# Fitting a Small Helical Binder to a Fido Domain

One tyrosine stands out at the site studied here. It sits at the end of a helix, offers both an aromatic ring and a polar hydroxyl, and has arginines close by. The target is a Fido domain-containing protein from Deinococcus, and the binder is a minibinder of 80 residues.

Target sequence: MTVYLTPGQVTALHDRALARYGGTPGLRDPGALASALAQPAMEAFGMQLYPSLPEKGAAYLFFLARNHPFVDGNKRTAYAASAIFLMVNGAGLSGPDDAVFTLVLDTAQGKHPDPRAVADALRPLVTLP

Starting binder: MTEEEAEIISKAIDKALDRFKETEFGGIRFTEEELAGMTPEEKRRLDRRFMQRIVIEVLLEIARENPELFYRLLDKLLRR

This is the structural model for those sequences.
């Protein structure tokens, strides 16, 4: 069974990111947050849209960065949520230290058109158990 | 992983995030502008410390609740 992050947990991650990095607090769009957090476990026709841990991590990253649910700190929250999700499910992050951060920036800027593109970029950085 | 084990991990995340506020990392703030002025290496170092601390706190809460699950998760993270 996969451990998913709850809206409360992601909000807490966001609050910690603001405490560390500054910015204006606040949840700009509660629906955008709920929508983003529903994605990693999403099923269609009885099949998972994001069946592997890298794909689920990519869904967190993509939808939090692109849905922009908070006033500030969306990029850091997307990074933290994806990384913590992977780690608590036993998957490691490896590769150059700034690679995941660059992926978050590129995603927020629209350089990756969909969560699959993000997953393709993320997969080499993930060490599976 | 069982449903019971997943619940233990989820609760450990909650506890770790509650306690993180009181850690040495909770008082340091940087604006996005200040982050843009940091080298990529500096940003990586800060992000790594933040992530490592959260994971350690989660692991410690799991160890308290279910030591067997703690050792299994630790083994996966160390890539044995």
């Amino acid at each position: 069974m996969t451990v998913y992050l709850t809206p409360g947990q992601v909000t807490a991650l966001h609050d910690r990111a603001l405490a560390r990095y500054g910015g204006t607090p606040g949840l700009r769009d509660p629906g955008a947050l709920a929508s983003a957090l529903a994605q990693p476990a999403m099923e269609a026709f009885g099949m998972q849209l994001y069946p592997s841990l890298p794909e689920k991590g990519a869904a967190y990253l993509f939808f939090l960065a692109r849905n922009h649910p908070f006033v500030d700190g969306n990029k850091r929250t997307a990074y933290a949520a994806s990384a913590i999700f992977l780690m608590v499910n036993g998957a490691g992050l490896s590769g150059p230290d700034d690679a995941v951060f660059t992926l978050v920036l590129d995603t927020a800027q629209g350089k990756h058109p969909d969560p699959r593109a993000v997953a393709d970029a993320l997969r080499p950085l993930v060490t599976l158990p | 992983m069982t449903e019971e084990e997943a619940e233990i991990i989820s609760k450990a995340i909650d506890k770790a995030l509650d306690r993180f506020k009181e850690t040495e990392f909770g008082g340091i703030r940087f604006t996005e502008e200040e982050l843009a002025g940091m080298t990529p290496e500096e940003k990586r170092r800060l992000d790594r410390r933040f992530m490592q601390r959260i994971v350690i706190e989660v692991l410690l809460e799991i160890a308290r609740e279910n030591p067997e699950l703690f050792y299994r998760l630790l083994d996966k993270l160390l890539r044995r």

That tyrosine is Y21 of the target, and its arginine neighbours are R16, R20 and R76. Away from this charged corner, the target offers a greasier surface that includes V3, L13, I84, M87 and V88. In the starting design, binder helix 1 lay along Q9, L13 and V88, while helix 3 crossed the arginines.

Everything below, structures and binding outcomes alike, was computed from models of the two proteins together; nothing was measured. Each variant was compared with the baseline, meaning the best design so far, and its changes were carried forward only if it was predicted to bind better.

## The loop and the start of helix 1

The first variant combined F30L and R79E. F30, in the loop after helix 1, only grazed the target's R20, and R79, near the end of the binder, brushed T127. Computed binding stayed level, so the baseline was kept. L30 still grazed R20, while E79 touched P129 lightly instead. Probably neither side chain had much contact to lose.

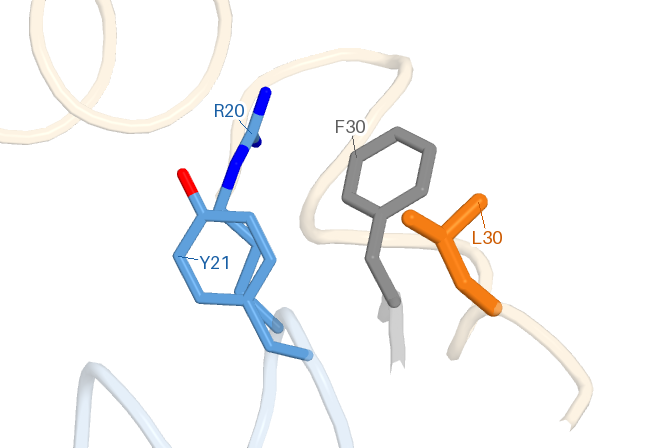
F30L in close-up near the target's R20 and Y21, with the old side chain in gray, the new one in orange and the target's residues in blue. Only one of the repeated predictions is pictured each time, with dashes for its possible hydrogen bonds; only those that persist from model to model count as bonds in the text.

Next came I9V, alone. I9 sits on helix 1, where it rested against the target's V3 and V88. The modelled interaction was essentially unchanged, and the baseline stood. V9 touched the same two residues, likely because valine is only slightly smaller than isoleucine and just as greasy.

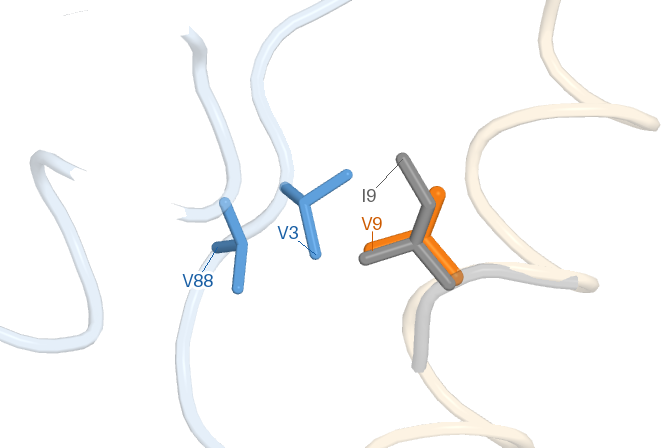
I9V in close-up, with V3 and V88 of the target.

## The middle of helix 1 and the polar face of helix 3

I13Q, D47A and I54V were tried together. I13 lay against the target's Q9 and V88. On helix 3, D47 formed a salt bridge with R76, hydrogen-bonded to Y21 and touched Y79, while I54 met I84. The variant was predicted to weaken binding severely, and the baseline stayed. The model gave no reliable placement, so the new contacts are unknown. Putting a polar glutamine beside V88 may have contributed, but the three changes cannot be separated.

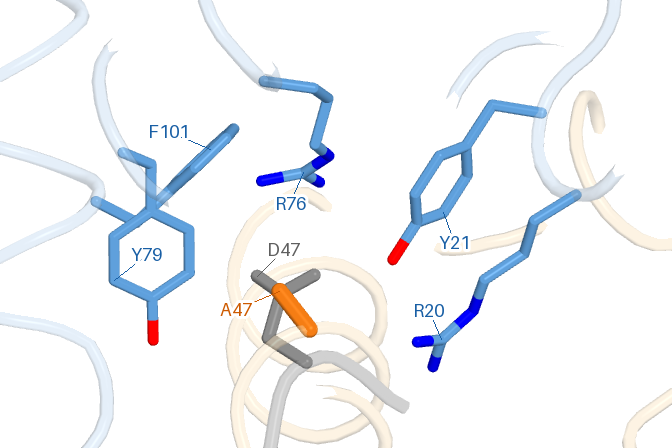
D47A, with the variant laid onto the earlier design's pose, near the target's R20, Y21, R76, Y79 and F101.

L17A tested one helix 1 residue by itself. L17 nestled against the target's Q9, A12 and L13, and its backbone hydrogen-bonded to R16. Computed binding went down sharply, leaving the baseline in place. Again no trustworthy pose emerged. Alanine is much smaller than leucine, so lost greasy contact is a reasonable inference.

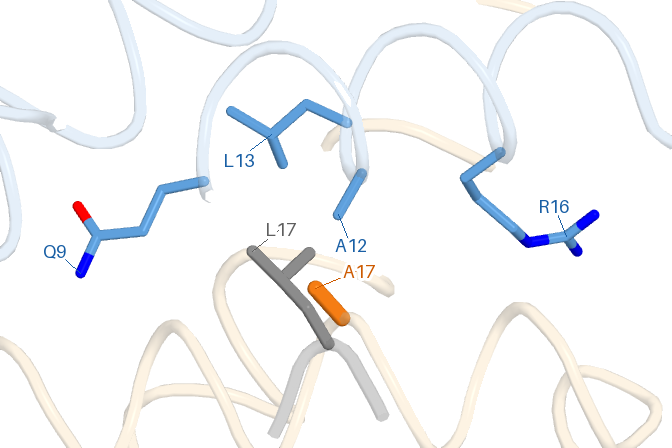
L17A in close-up, with Q9, A12, L13 and R16 of the target.

The same position then received a large side chain, in L17W plus R29S. L17 had the contacts just described; R29, in the loop, lay over the target's A19. This pair was expected to hurt badly, and it was not kept. With no dependable pose, the contacts cannot say why. Tryptophan may simply have been too bulky for the space leucine filled, though R29S could have played a part.

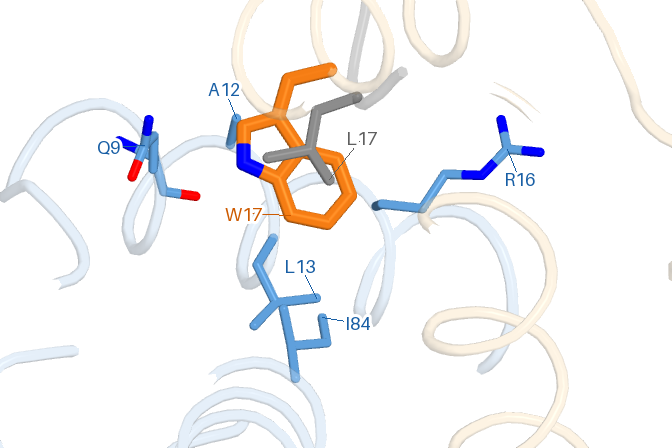
L17W in close-up, with Q9, A12, L13, R16 and I84 of the target.

I9V returned alongside D18V and D47N. I9 touched V3 and V88 of the target, D18 grazed R16, and D47 held its salt bridge with R76, its hydrogen bond to Y21 and its contact with Y79. The modelled interaction got weaker, so the baseline did not move. V9 and V18 kept their predecessors' contacts, but N47 retained only Y79. Asparagine has no charge to pair with R76 and gained nothing in exchange, which may explain the loss; D18V, however, was not tested apart.

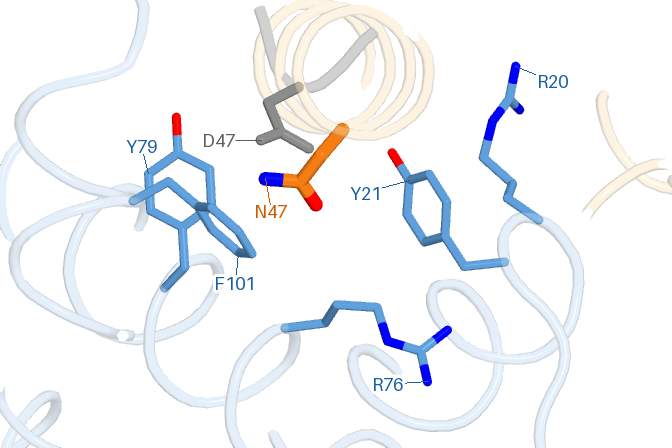
D47N in close-up, with R20, Y21, R76, Y79 and F101 of the target.

## The arginine and tyrosine corner

E41S and L46D both fell on helix 3. E41 had no lasting contact with the target, and L46 contributed only a backbone hydrogen bond to R20. This variant was predicted to strengthen binding, and it became the new baseline. D46 formed a salt bridge with the target's R20, and both its backbone and its side chain hydrogen-bonded to Y21. S41 still touched nothing steadily. A negative charge beside an arginine is a likely reason for the gain, though the two changes were never separated.

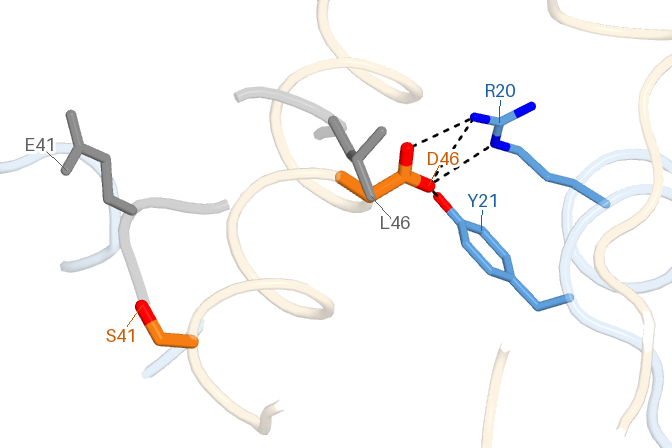
L46D and E41S in close-up, with R20 and Y21 of the target.

R29K revisited the loop. R29 still lay over the target's A19. Computed binding held steady, and the baseline was retained. K29 covered A19 as before, and presumably one long, positively charged side chain could stand in for the other here.

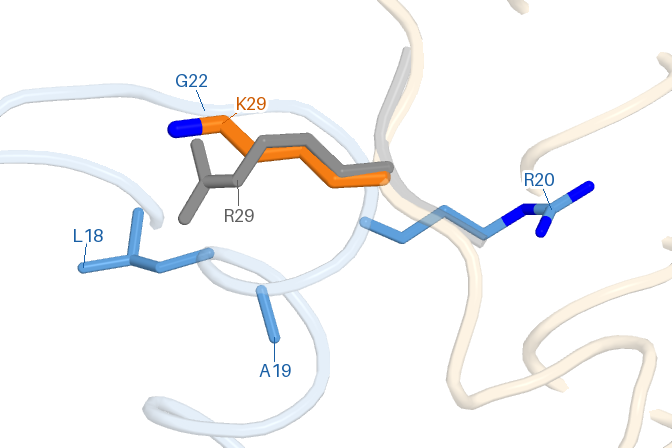
R29K in close-up, with L18, A19, R20 and G22 of the target.

I13S was paired with F50L. I13 rested on the target's Q9 and V88, and F50, on helix 3, spread over R16, A17 and R20. The pair was predicted to weaken binding greatly, and the baseline remained. S13 only skimmed Q9 and V88, and L50 skimmed R20 alone. Elsewhere, S10 lost its side-chain hydrogen bond to Q9, and D46 lost its backbone hydrogen bond to Y21. The shrinking of two greasy contacts probably mattered, but their shares are unknown.

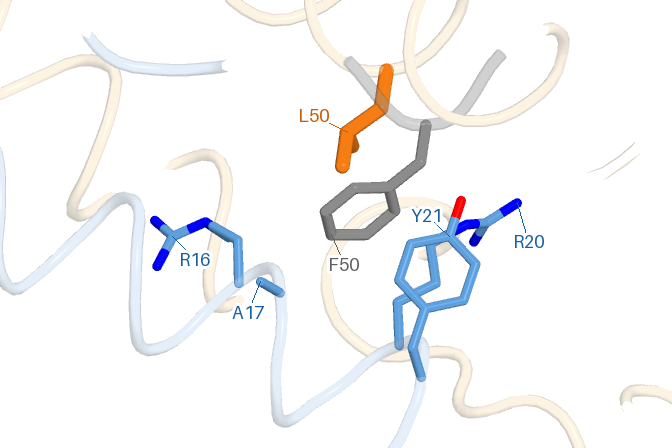
F50L in close-up, with R16, A17, R20 and Y21 of the target.

A6M, I9W and L59N came as a trio. On helix 1, A6 met the target's M1 and I9 met V3 and V88; L59, on helix 3, had no steady contact. Together they were expected to hurt severely, so none was carried forward. M6 and W9 reached the same target residues as before, yet the binder's own M1 lost its backbone pairing with the target's M1, and E3 also let go of that residue. The larger side chains may have pushed the start of the binder away, but this is only an inference from a mixed variant.

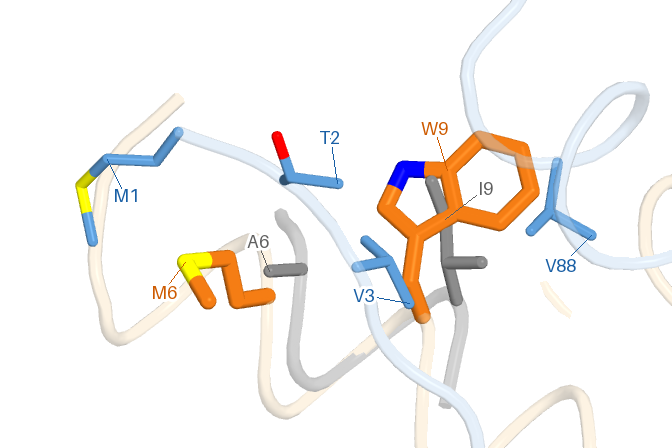
I9W and A6M in close-up, with M1, T2, V3 and V88 of the target.

## The aspartate loop and its surroundings

R44N was made alone on helix 3. In the baseline, R44 lay against the target's F101, in a neighbourhood that also holds R76, D97 and D98. The modelled interaction got much stronger, and N44 entered the baseline. It hydrogen-bonded to both R76 and D98 while touching D97 and F101. Nearby, D46 added a salt bridge with R16, and S41 hydrogen-bonded to D98. A likely reason is that asparagine is neutral and polar, so it suits both charges, whereas arginine shares its positive charge with R76.

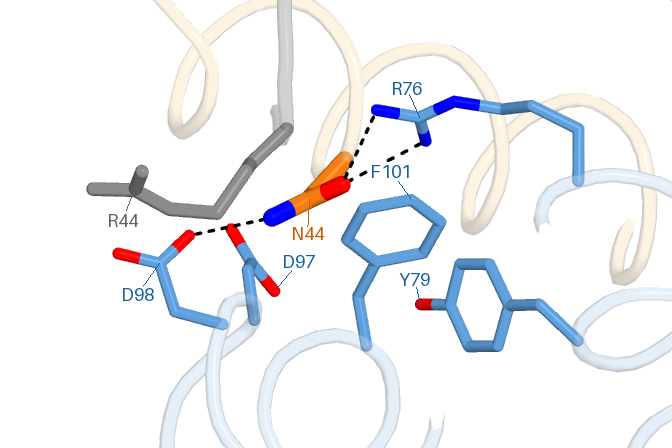
R44N, with the old binder laid onto the new pose, near R76, Y79, D97, D98 and F101 of the target.

K21A, also a single change, concerned the far end of helix 1, where K21 had no steady contact with the target. It made no real difference to computed binding, and the baseline was unchanged. A21 had no steady contact either, so there was little to gain or lose.

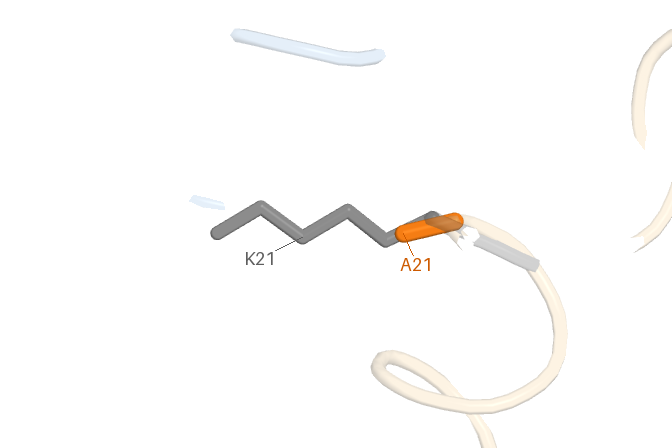
K21A in close-up, where no target residue is close enough to be drawn.

E3N and I9F were combined near the start of helix 1. E3 touched the target's M1, and I9 now leaned on V3 only. This variant was predicted to weaken binding, and the baseline was kept. N3 merely grazed M1, while F9 still met V3. On helix 4, K76 lost G90 and P129, and L77 lost M87. These distant losses fit the weaker prediction, but the contacts do not show which change caused them.

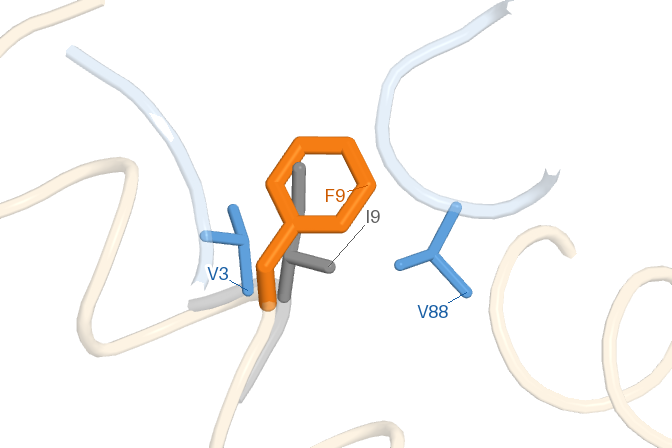
I9F in close-up, with V3 and V88 of the target.

## Both ends of the binder and the core of helix 1

L17V was joined with R80W. L17 touched the target's Q9 and A12, and R80, the binder's last residue, lay against G92 and T127. Computed binding went down, and the baseline stood. V17 kept A12 but lost Q9, W80 swung onto M87 and L93, and L77 lost G90. Valine's shorter side chain may have left a gap at position 17, though the effect of R80W cannot be subtracted.

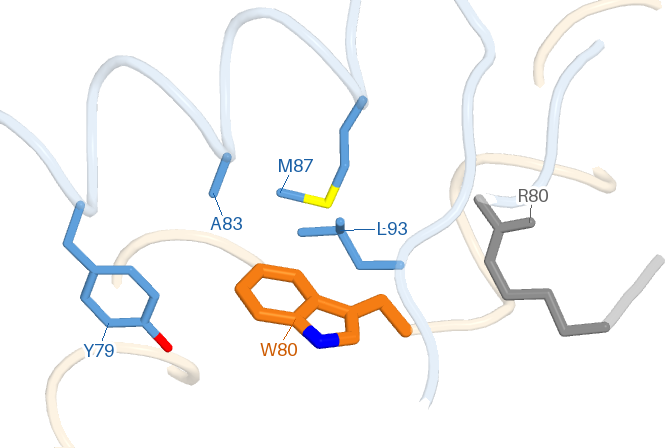
R80W, with the old binder laid onto the new pose, near Y79, A83, M87 and L93 of the target.

M1I and S10N followed. The binder's M1 paired backbone to backbone with the target's M1 and also touched V3. S10 hydrogen-bonded to Q9 through both its backbone and its side chain. The variant was expected to hurt, so the baseline was retained. I1 kept the backbone pairing but shifted its side-chain contact from V3 to the target's M1, and N10 kept both hydrogen bonds. Those small shifts do not fully explain the drop.

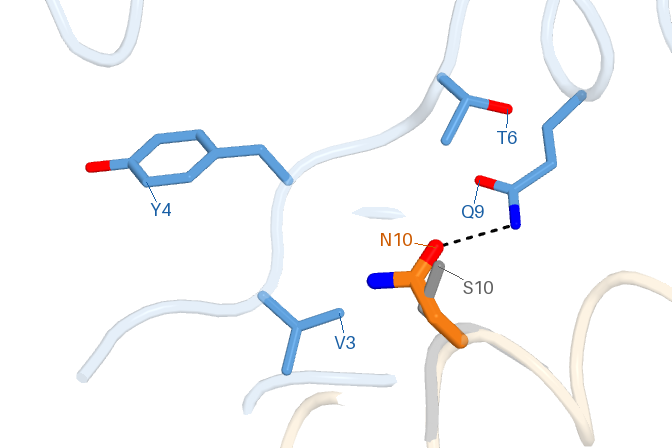
S10N in close-up, with V3, Y4, T6 and Q9 of the target.

I13V, L17H and D46E were made together. I13 lay on the target's Q9 and V88, L17 on Q9 and A12, and D46 held salt bridges with R16 and R20 plus a hydrogen bond to Y21. The modelled interaction got far weaker, and the baseline stayed put. No pose was reliable enough to read. Polar histidine in leucine's greasy place is one plausible cause. Glutamate keeps aspartate's charge but is longer, and whether that mattered cannot be told.

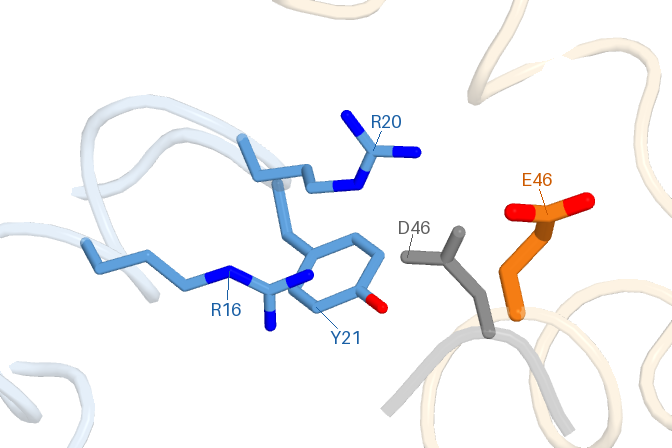
D46E, with the variant laid onto the earlier design's pose, near R16, R20 and Y21 of the target.

## The aromatic patch under helix 3

K21A reappeared with D47F and V55S. K21 had no steady contact. D47 had salt bridges with the target's R16 and R76, a hydrogen bond to Y21, and contact with Y21, R76 and Y79. V55 rested on M87. The trio was predicted to strengthen binding, and all three changes joined the baseline. F47 lay against Y21, R76, Y79 and F101, and its backbone hydrogen-bonded to Y21. A21 now touched R16, while S55 only skimmed I84 and M87. The phenylalanine ring probably suited its aromatic neighbours enough to offset the lost charge pairs. K21A had changed nothing alone, but D47F and V55S were not separated.

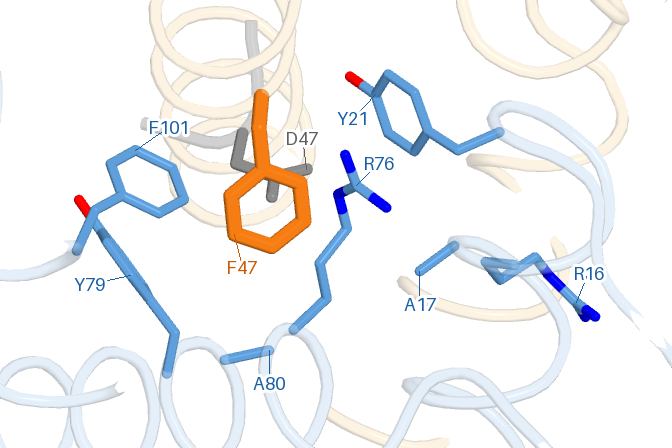
D47F in close-up, with R16, A17, Y21, R76, Y79, A80 and F101 of the target.

L17I was tried with F30L. L17 again touched Q9, A12 and L13 of the target, with its backbone hydrogen-bonded to R16. F30 paired backbone to backbone with R20 and lay on R20 and Y21. Computed binding was about the same, and the baseline did not change. I17 kept A12 and L13 and touched R16, though its backbone hydrogen bond was gone; L30 kept all of F30's contacts. Isoleucine and leucine are equally greasy and alike in size, which may be why the swap was tolerated.

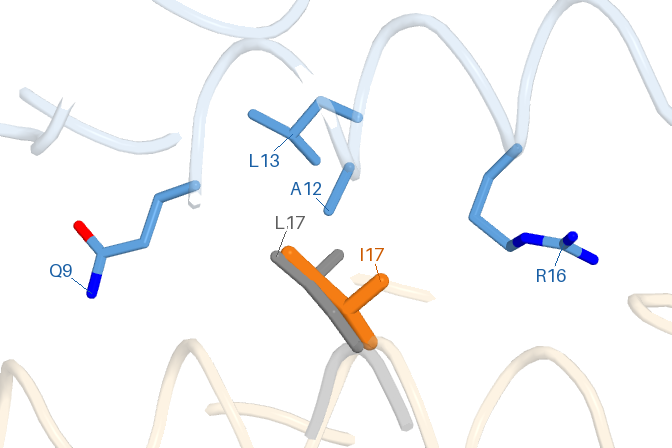
L17I in close-up, with Q9, A12, L13 and R16 of the target.

F47Y was paired with V58D. F47 sat among the target's Y21, R76, Y79 and F101, with its backbone hydrogen bond to Y21, and V58, further along helix 3, met M87. The pair was predicted to weaken binding drastically, and the baseline was left as it was. No usable pose came back. Placing a charged aspartate beside greasy M87 is a likely problem, while the role of tyrosine's added hydroxyl remains open.

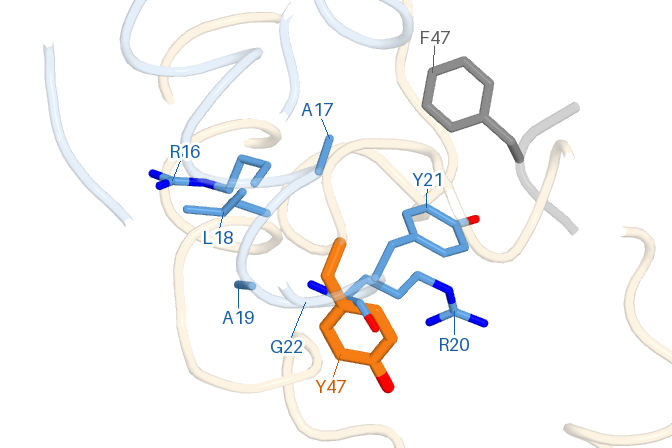
F47Y, with the variant laid onto the earlier design's pose, near R16, A17, L18, A19, R20, Y21 and G22 of the target.

## The best design

The best design was therefore the one carrying K21A, E41S, R44N, L46D, D47F and V55S, and its predicted binding was much stronger than that of the starting binder.

Best binder: MTEEEAEIISKAIDKALDRFAETEFGGIRFTEEELAGMTPSEKNRDFRRFMQRISIEVLLEIARENPELFYRLLDKLLRR

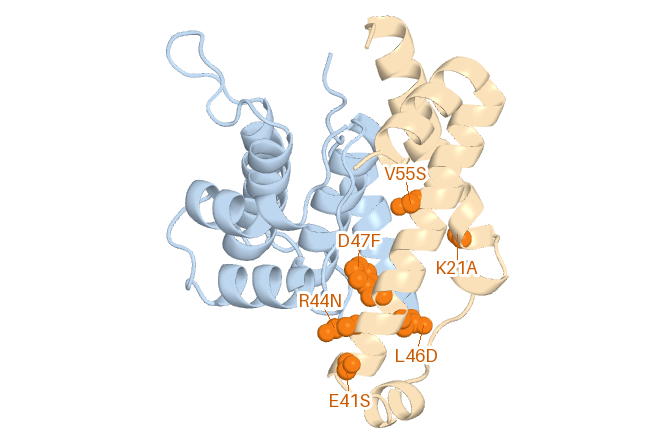
The whole final complex, with the target in pale blue, the binder in pale orange, and the side chains that differ from the start as orange spheres.

## What this target wants from a binder

The predictions favor a greasy, leucine-sized side chain at position 17, against the target's A12 and L13. Alanine alone was sharply unfavorable, and isoleucine was tolerated beside F30L. Valine, histidine and tryptophan all appeared in weaker variants, but never alone. Position 13 should probably stay isoleucine against V88, since every variant that changed it fared much worse, always with other changes present. Position 9 accepts valine; phenylalanine and tryptophan there came only in weaker combinations.

On helix 3, the clearest lesson is position 44, where a small, neutral, polar asparagine suits the mixed charges of R76, D97 and D98 better than arginine. Position 46 appears to want a short acid facing R16, R20 and Y21, although L46D arrived with E41S. At position 47, phenylalanine looks favorable among Y21, Y79 and F101, with the doubt that V55S came with it. Alanine, asparagine and tyrosine there all belonged to weaker mixtures. Keeping the large aromatic ring at position 50 over R16, A17 and R20 also seems wise, though F50L was tested only with I13S.

Positions 21, 29 and 30 are more forgiving: K21A, R29K and F30L made little or no difference in the variants that tested them most cleanly. What the predictions advise against is shrinking the greasy contacts of helix 1, placing polar or charged groups against M87 and V88, and giving up the charge pairs around Y21 without putting a good contact in their place.